# Mutating a minibinder against a DUF1643 protein

The surface this binder covers is made of a helix bearing aromatic and charged side chains, a neighbouring loop rich in tyrosine, and strands that contribute leucine and histidine. It belongs to a DUF1643 domain-containing protein from Alphaproteobacteria.

Target sequence: MEKSATISECGRYRYLLLRHWDAYCYALPVCMLNPSTADDQNDDPTIRELIHFAKLWGYGGLHIVNLCAFRASHPADMQAASDPVGPENNRYLREALDYARFHDTPMLAAWGDGGAFNARETWMCSKAAHHSVDLACLGITKGDHPKHPMSRGKNRIPRDQQPIMWRKVRDASMGWVD

The binder is a helical miniprotein of 67 residues.

Starting sequence: MSRRLREALSRYSEDFQEEILEALEEGTRGTYALFLAIKEIIEVLDVDMDDTFRIGREVLRELRRRR

Computed backbone of the complex, before any changes:
């Protein structure tokens, strides 16, 4: 498996995480809340869960971006940062949407309830619609947010979960232009 | 290069065809490298994004054929 990460020069931001097990099969584009301590060499439990679903659904890798690029194990630490989003992050988010459009694949939204922070969920949903990219999820929380891959208890995600269309922006009904 | 890709490219300028062949070579590193090369063509040559993405998918098909 090939692994890489795009980390800011100062080390505080991770803009992109790539995993590939089939170089010529496109990656699942994924948007999370913020990066944890996982790096270019090591997968944390969240990344291992995403690999499971991407393989189950027939993808060849992962193309992971975040609503906020600030690296933190706890969302509270990310929210306390002076710039939680990061100066380059919106560019990487748009690039991931273009990647999804290039391959005609939905993007997986998996940021949990924390996505409401700083209107990031609203911003991302608006940009996905602008790019004509559907957003899928693993399930929907009580608050109408896409579930995090490590959801537990009553929000537990079945191991065979198929992607759920959460925000559909493409019209597959054909030929409708007016 | 397959017949399918040659036919898809035959309607385009020589400059576009050369850039797509360079993207094919870049794409041997994987789908992300191919994607970045295709995006650069769109910016440099100011060509239609959706049309060029369609050609990029033909390049990916060619890369799969070669493996």
């Amino acid at each position: 498996m090939e692994k890489s990460a795009t980390i800011s020069e100062c080390g505080r931001y991770r803009y992109l995480l790539l995993r590939h097990w089939d170089a010529y099969c496109y990656a699942l584009p994924v948007c999370m809340l913020n990066p944890s301590t996982a790096d270019d060499q090591n997968d944390d439990p969240t990344i291992r869960e995403l690999i499971h679903f991407a393989k189950l659904w027939g993808y060849g890798g992962l193309h992971i971006v975040n609503l906020c690029a600030f690296r933190a194990s706890h969302p509270a630490d990310m929210q306390a940062a002076s710039d939680p989003v990061g100066p380059e992050n919106n560019r990487y988010l748009r690039e991931a949407l273009d990647y999804a459009r290039f391959h005609d694949t939905p993007m997986l939204a998996a940021w949990g309830d924390g996505g409401a922070f700083n209107a990031r969920e609203t911003w991302m949903c608006s940009k996905a619609a602008h790019h004509s990219v559907d957003l899928a999820c693993l399930g929907i929380t009580k608050g109408d947010h896409p579930k995090h891959p490590m959801s537990r208890g009553k929000n537990r995600i079945p191991r065979d979960q198929q992607p759920i269309m959460w925000r559909k922006v493409r019209d597959a009904s054909m030929g409708w232009v007016d | 290069m397959s017949r399918r890709l040659r036919e898809a490219l035959s309607r385009y300028s020589e400059d576009f065809q050369e850039e797509i062949l360079e993207a094919l070579e870049e794409g041997t590193r994987g789908t992300y490298a191919l994607f970045l090369a295709i995006k650069e063509i769109i910016e440099v040559l100011d060509v239609d994004m959706d049309d060029t993405f369609r050609i990029g998918r033909e390049v990916l098909r060619e890369l799969r054929r070669r493996r």

The structures and outcomes below are a model's predictions, plausible but untested by experiment. Each trial mutates the template, meaning the best binder so far, and is judged against it.

## Trial 1: L34F

Leu34, in the binder's third helix, rests against target Phe102. In the L34F variant, the predicted interaction with the target is greatly weakened. The new ring still meets Phe102, as binder Leu60 now does, but binder Thr28 loses its backbone hydrogen bond to target Tyr24. The extra bulk may shift how the binder sits.

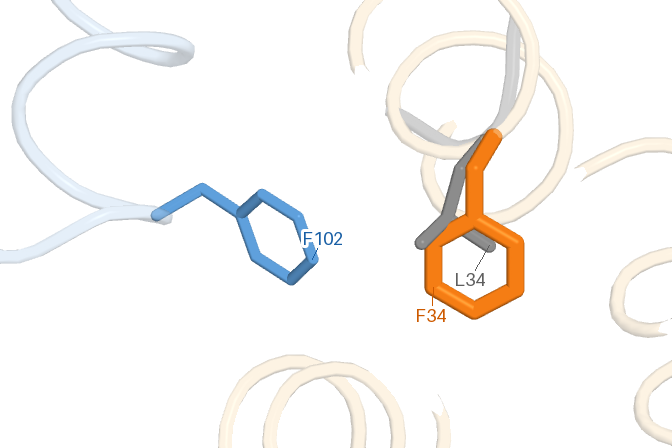
L34F beside target Phe102, with the old side chain in gray, the new one in orange and the target in blue. Only one of the repeated predictions is pictured each time, with dashes for its possible hydrogen bonds; only those that persist from model to model count as bonds in the text.

## Trial 2: G27K and R57L

Binder Gly27 grazes target Tyr24, while Arg57, in the binder's fourth helix, lies against target Phe102 and hydrogen-bonds to its backbone. Relative to the template, the pair seems to strongly disfavor complex formation in the model. No reliable placement emerges. Leucine's side chain cannot donate that hydrogen bond, though the added lysine could also be responsible.

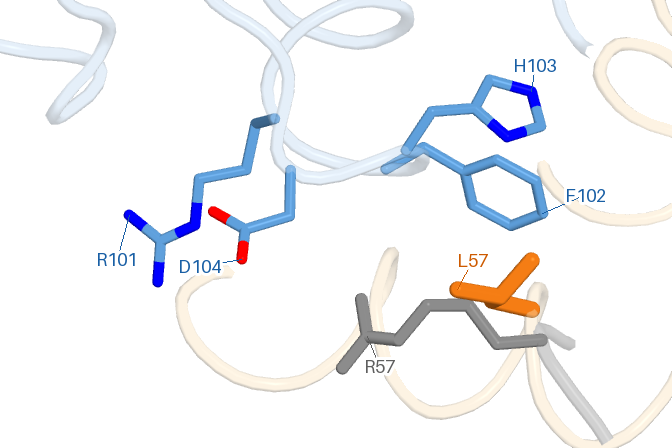
R57L with target Arg101, Phe102, His103 and Asp104.

## Trial 3: L34K

Binder Leu34, which touches target Phe102, becomes lysine. Our model estimates that L34K sharply diminishes binding, and it leaves the binder's position uncertain. Taken with L34F, this suggests that the site prefers a moderately sized nonpolar side chain to a ring or a charge.

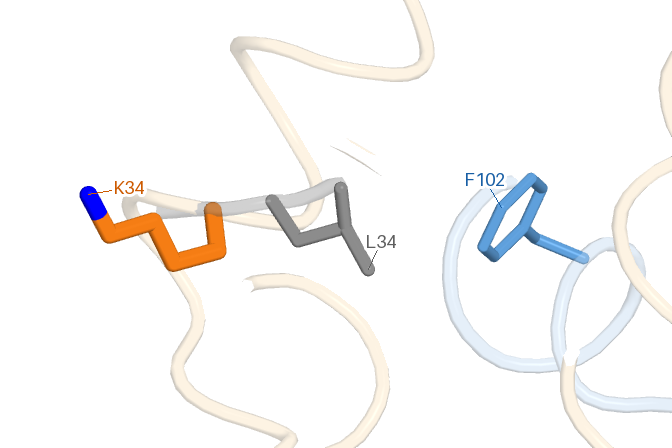
L34K next to target Phe102.

## Trial 4: R57H and L63Y

Binder Arg57 bonds to the backbone of target Phe102, and binder Leu63 leans on target Tyr24. What these mutations do to predicted binding is weaken it severely. The model cannot settle on an arrangement. Histidine may lack arginine's reach, or tyrosine may crowd the target loop.

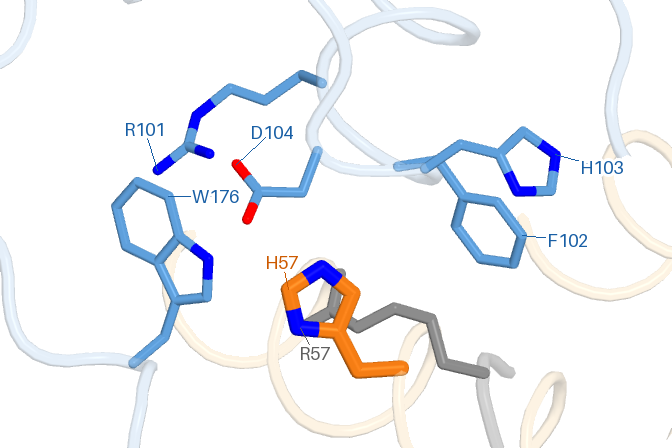
R57H with target Arg101 through Asp104, and Trp176.

## Trial 5: G30I and R57I

Gly30, in a binder loop, brushes target Ala23 and Tyr24, while binder Arg57 holds target Phe102. The bottom line on making both isoleucine: much poorer predicted binding, with no trustworthy complex. Every variant replacing Arg57 fares badly, but each carries a second mutation, here one that could strain the loop.

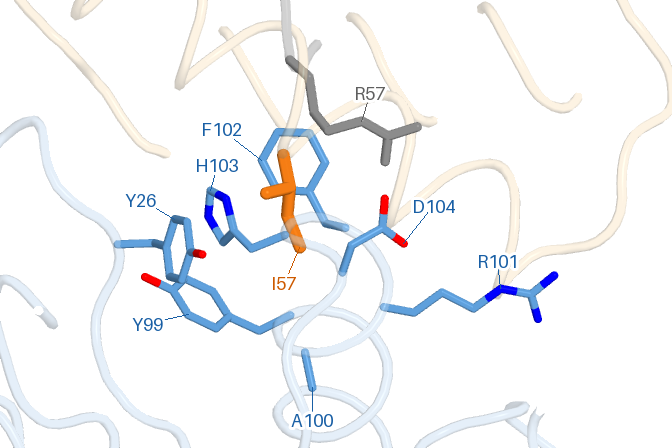
R57I overlaid on the template's pose, near target Tyr26 and Tyr99 through Asp104.

## Trial 6: T31V and K39M

Binder Thr31 touches target Tyr24 and Tyr26, hydrogen-bonds to target Tyr99, and pairs backbone to backbone with target Ala23. Further along the third helix, binder Lys39 forms a salt bridge with target Asp98. In the double variant, the modelled interaction is greatly weakened. The docking is too uncertain to read. Both mutations remove polar groups, and this trial alone cannot separate their effects.

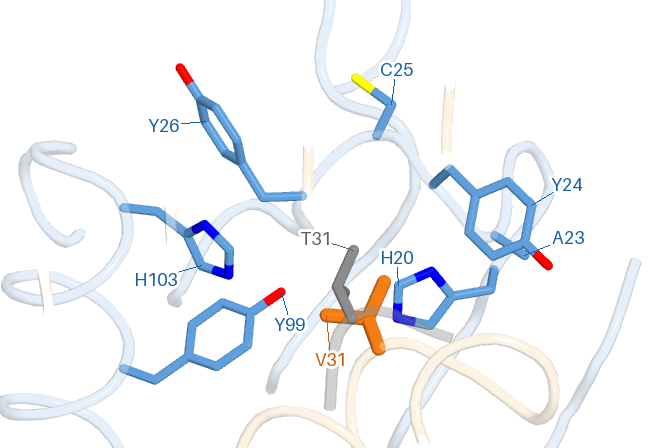
T31V overlaid on the template's pose, among target residues including Ala23, Tyr24, Tyr26 and Tyr99.

## Trial 7: K39I and R64L

Binder Lys39 pairs with target Asp98, and binder Arg64 hydrogen-bonds to the backbone of target Tyr24. Compared with the template, these mutations are predicted to strongly disfavor complex formation. No dependable structure results. Neither hydrocarbon side chain can replace the polar link it removes, so either loss might matter.

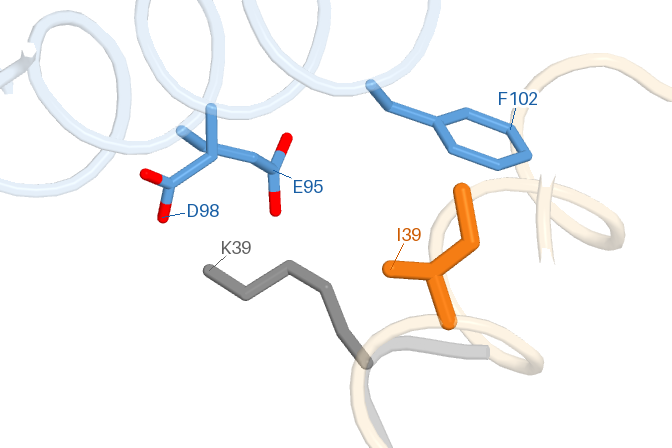
K39I overlaid on the template's pose, with target Glu95, Asp98 and Phe102.

## Trial 8: L36M and K39I

Binder Leu36 only skims target Glu95, close to the bridge between binder Lys39 and target Asp98. Our model estimates that this pair greatly diminishes binding, and it finds no convincing fit. The feature shared with the previous two trials is the loss of a positive charge beside an acidic patch, a plausible cause that is never tested alone.

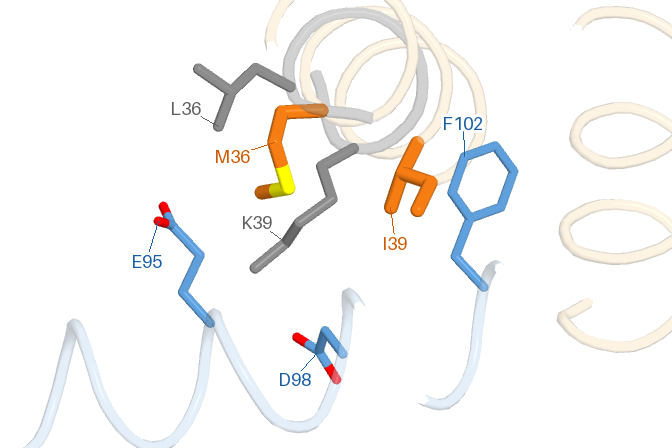
K39I and L36M overlaid on the template's pose, with target Glu95, Asp98 and Phe102.

## Trial 9: F35V

Binder Phe35 nestles among Glu95, Asp98, Tyr99 and Phe102 on the target helix. What F35V does to computed binding is weaken it drastically. The binder no longer has a clear resting place. Valine is probably too small to cover this surface, and its branching near the backbone suits a helix poorly.

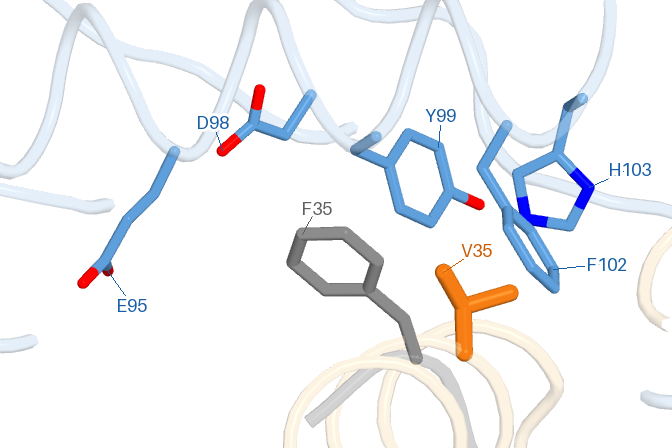
F35V with target Glu95, Asp98, Tyr99, Phe102 and His103.

## Trial 10: F35I and R64K

These mutations replace binder Phe35, against the target helix, and binder Arg64, at the backbone of target Tyr24. The bottom line: far poorer expected binding, with the geometry unresolved. Lysine keeps the charge but may still contribute. The resemblance to F35V suggests that hydrophobicity cannot substitute for a broad ring.

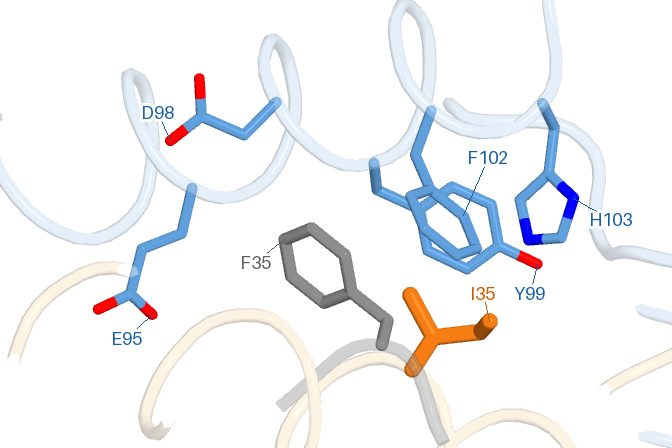
F35I with target Glu95, Asp98, Tyr99, Phe102 and His103.

## Trial 11: G27L and F53T

Binder Gly27 lies at the edge of target Tyr24, and binder Phe53 covers target Arg101 and Phe102. In this variant, the predicted interaction is much weaker. The model offers no credible docking. Threonine would give up much of the ring's packing surface, although leucine in place of glycine may also interfere.

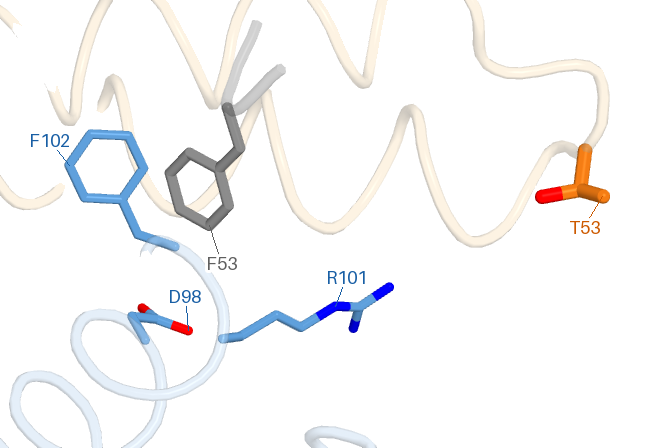
F53T overlaid on the template's pose, with target Asp98, Arg101 and Phe102.

## Trial 12: Y32W and R67F

Binder Tyr32 contacts target Leu16, Leu18, His63 and Tyr99 and hydrogen-bonds to target Glu95. Binder Arg67 touches target Tyr24 and forms a salt bridge with target Asp22. Relative to the template, the pair seems to disfavor the modelled complex.

Both new rings keep their predecessors' packing partners, but the hydrogen bond and salt bridge disappear, and binder Phe35 loses touch with target Glu95. Polar links appear to be traded for little in return. The starting design remains the template.

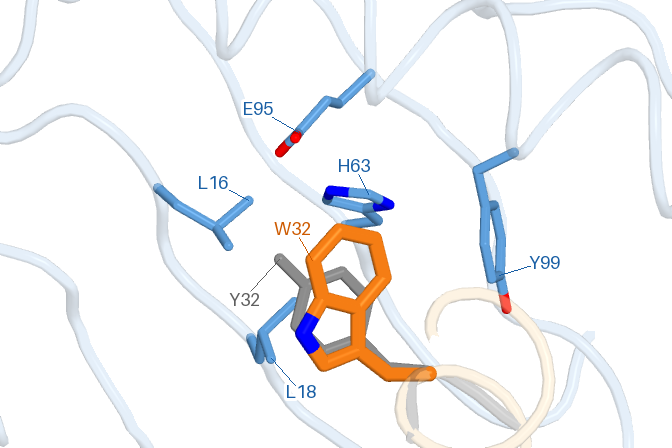
Y32W with target Leu16, Leu18, His63, Glu95 and Tyr99.

## Trial 13: T31V

Binder Thr31, which touches the target loop and hydrogen-bonds to target Tyr99, now changes alone. Our model estimates that T31V boosts binding, and this variant becomes the template.

Val31 keeps the backbone bond to target Ala23 and meets target His20, while its contacts with the target tyrosines drop away. Binder Arg57 and Leu60 both gain contact with target Tyr26. Valine has threonine's shape with a methyl in place of the hydroxyl, which may suit these aromatic surroundings. The result also points to K39M, alone or in combination, as the problem in trial 6.

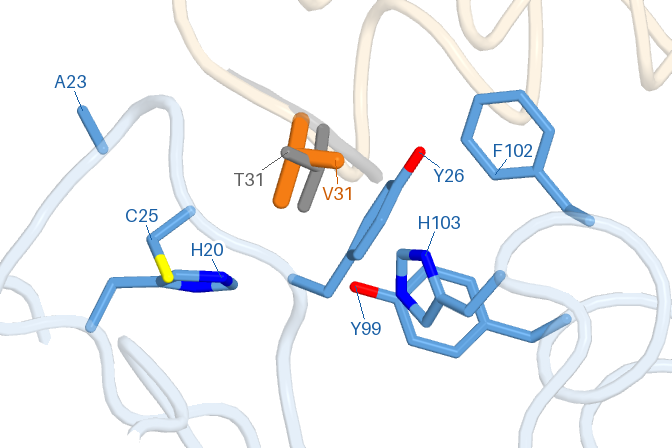
T31V among target residues including His20, Ala23, Tyr26 and Tyr99.

## Trial 14: L60F

In the new template, binder Leu60 sits against target Tyr24 and Tyr26. What L60F does to predicted binding is weaken it greatly, so the template keeps leucine. With no reliable complex to inspect, one can only infer that the larger, rigid ring fits poorly against the loop.

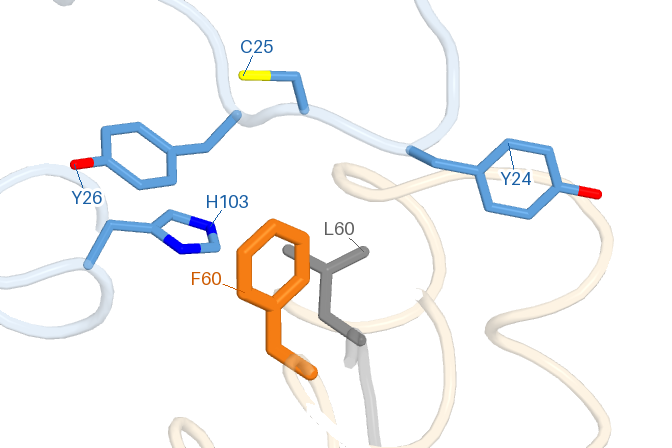
L60F with target Tyr24, Cys25, Tyr26 and His103.

## Trial 15: F35W and D50E

Binder Phe35 lies along the target helix, and binder Asp50 forms a salt bridge with target Arg101. The bottom line on this pair: improved predicted binding, and both mutations are kept.

Trp35 contacts target Asp98, Tyr99 and Phe102 but not Glu95, and Glu50 preserves the bridge. Binder Val31 gains target Tyr24 and Cys25, and binder Ile38 reaches target Phe102. Meanwhile, binder Thr28 loses its bond to target Tyr24, and binder Tyr32 leaves target Leu16 and His63. A broader ring may cover the helix better, or a longer acid may reach its partner more easily, but neither is tested separately.

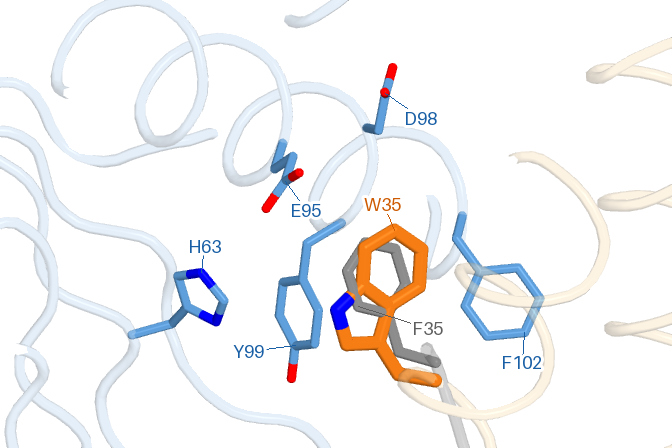
F35W with target His63, Glu95, Asp98, Tyr99 and Phe102.

## The resulting design: T31V, F35W and D50E

The best design overall carries T31V, F35W and D50E.

Final sequence: MSRRLREALSRYSEDFQEEILEALEEGTRGVYALWLAIKEIIEVLDVDMEDTFRIGREVLRELRRRR

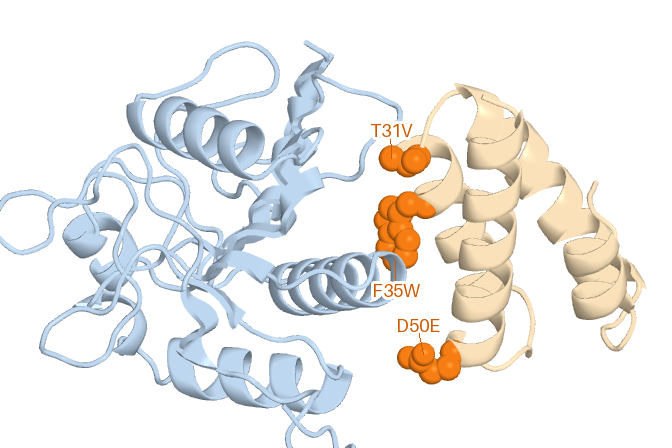
The final complex, with the target in pale blue, the binder in pale orange and the side chains of T31V, F35W and D50E as orange spheres.

## What this target wants from a binder

The predictions favor a hydrophobic cluster around target Phe102, formed in the final model by binder Leu34, Trp35, Ile38, Phe53 and Leu60. Binder position 35 does best with a large aromatic ring, whereas 34 and 60 do better with leucine than with phenylalanine. At the target loop, the predictions favor valine at binder position 31, its backbone bonded to target Ala23.

Around this core, they favor designs that keep their polar links: an acid at binder position 50 for target Arg101, binder Arg57 for the backbone at the end of the target helix, and binder Lys39 for the acidic patch, where its partner in the final model is target Glu95. The evidence for these positions, and for binder Phe53, comes from paired mutations and is less certain.

The predictions argue against shrinking the binder's rings at 35 and 53, putting a positive charge at 34, or exchanging its charged contacts for purely hydrophobic ones.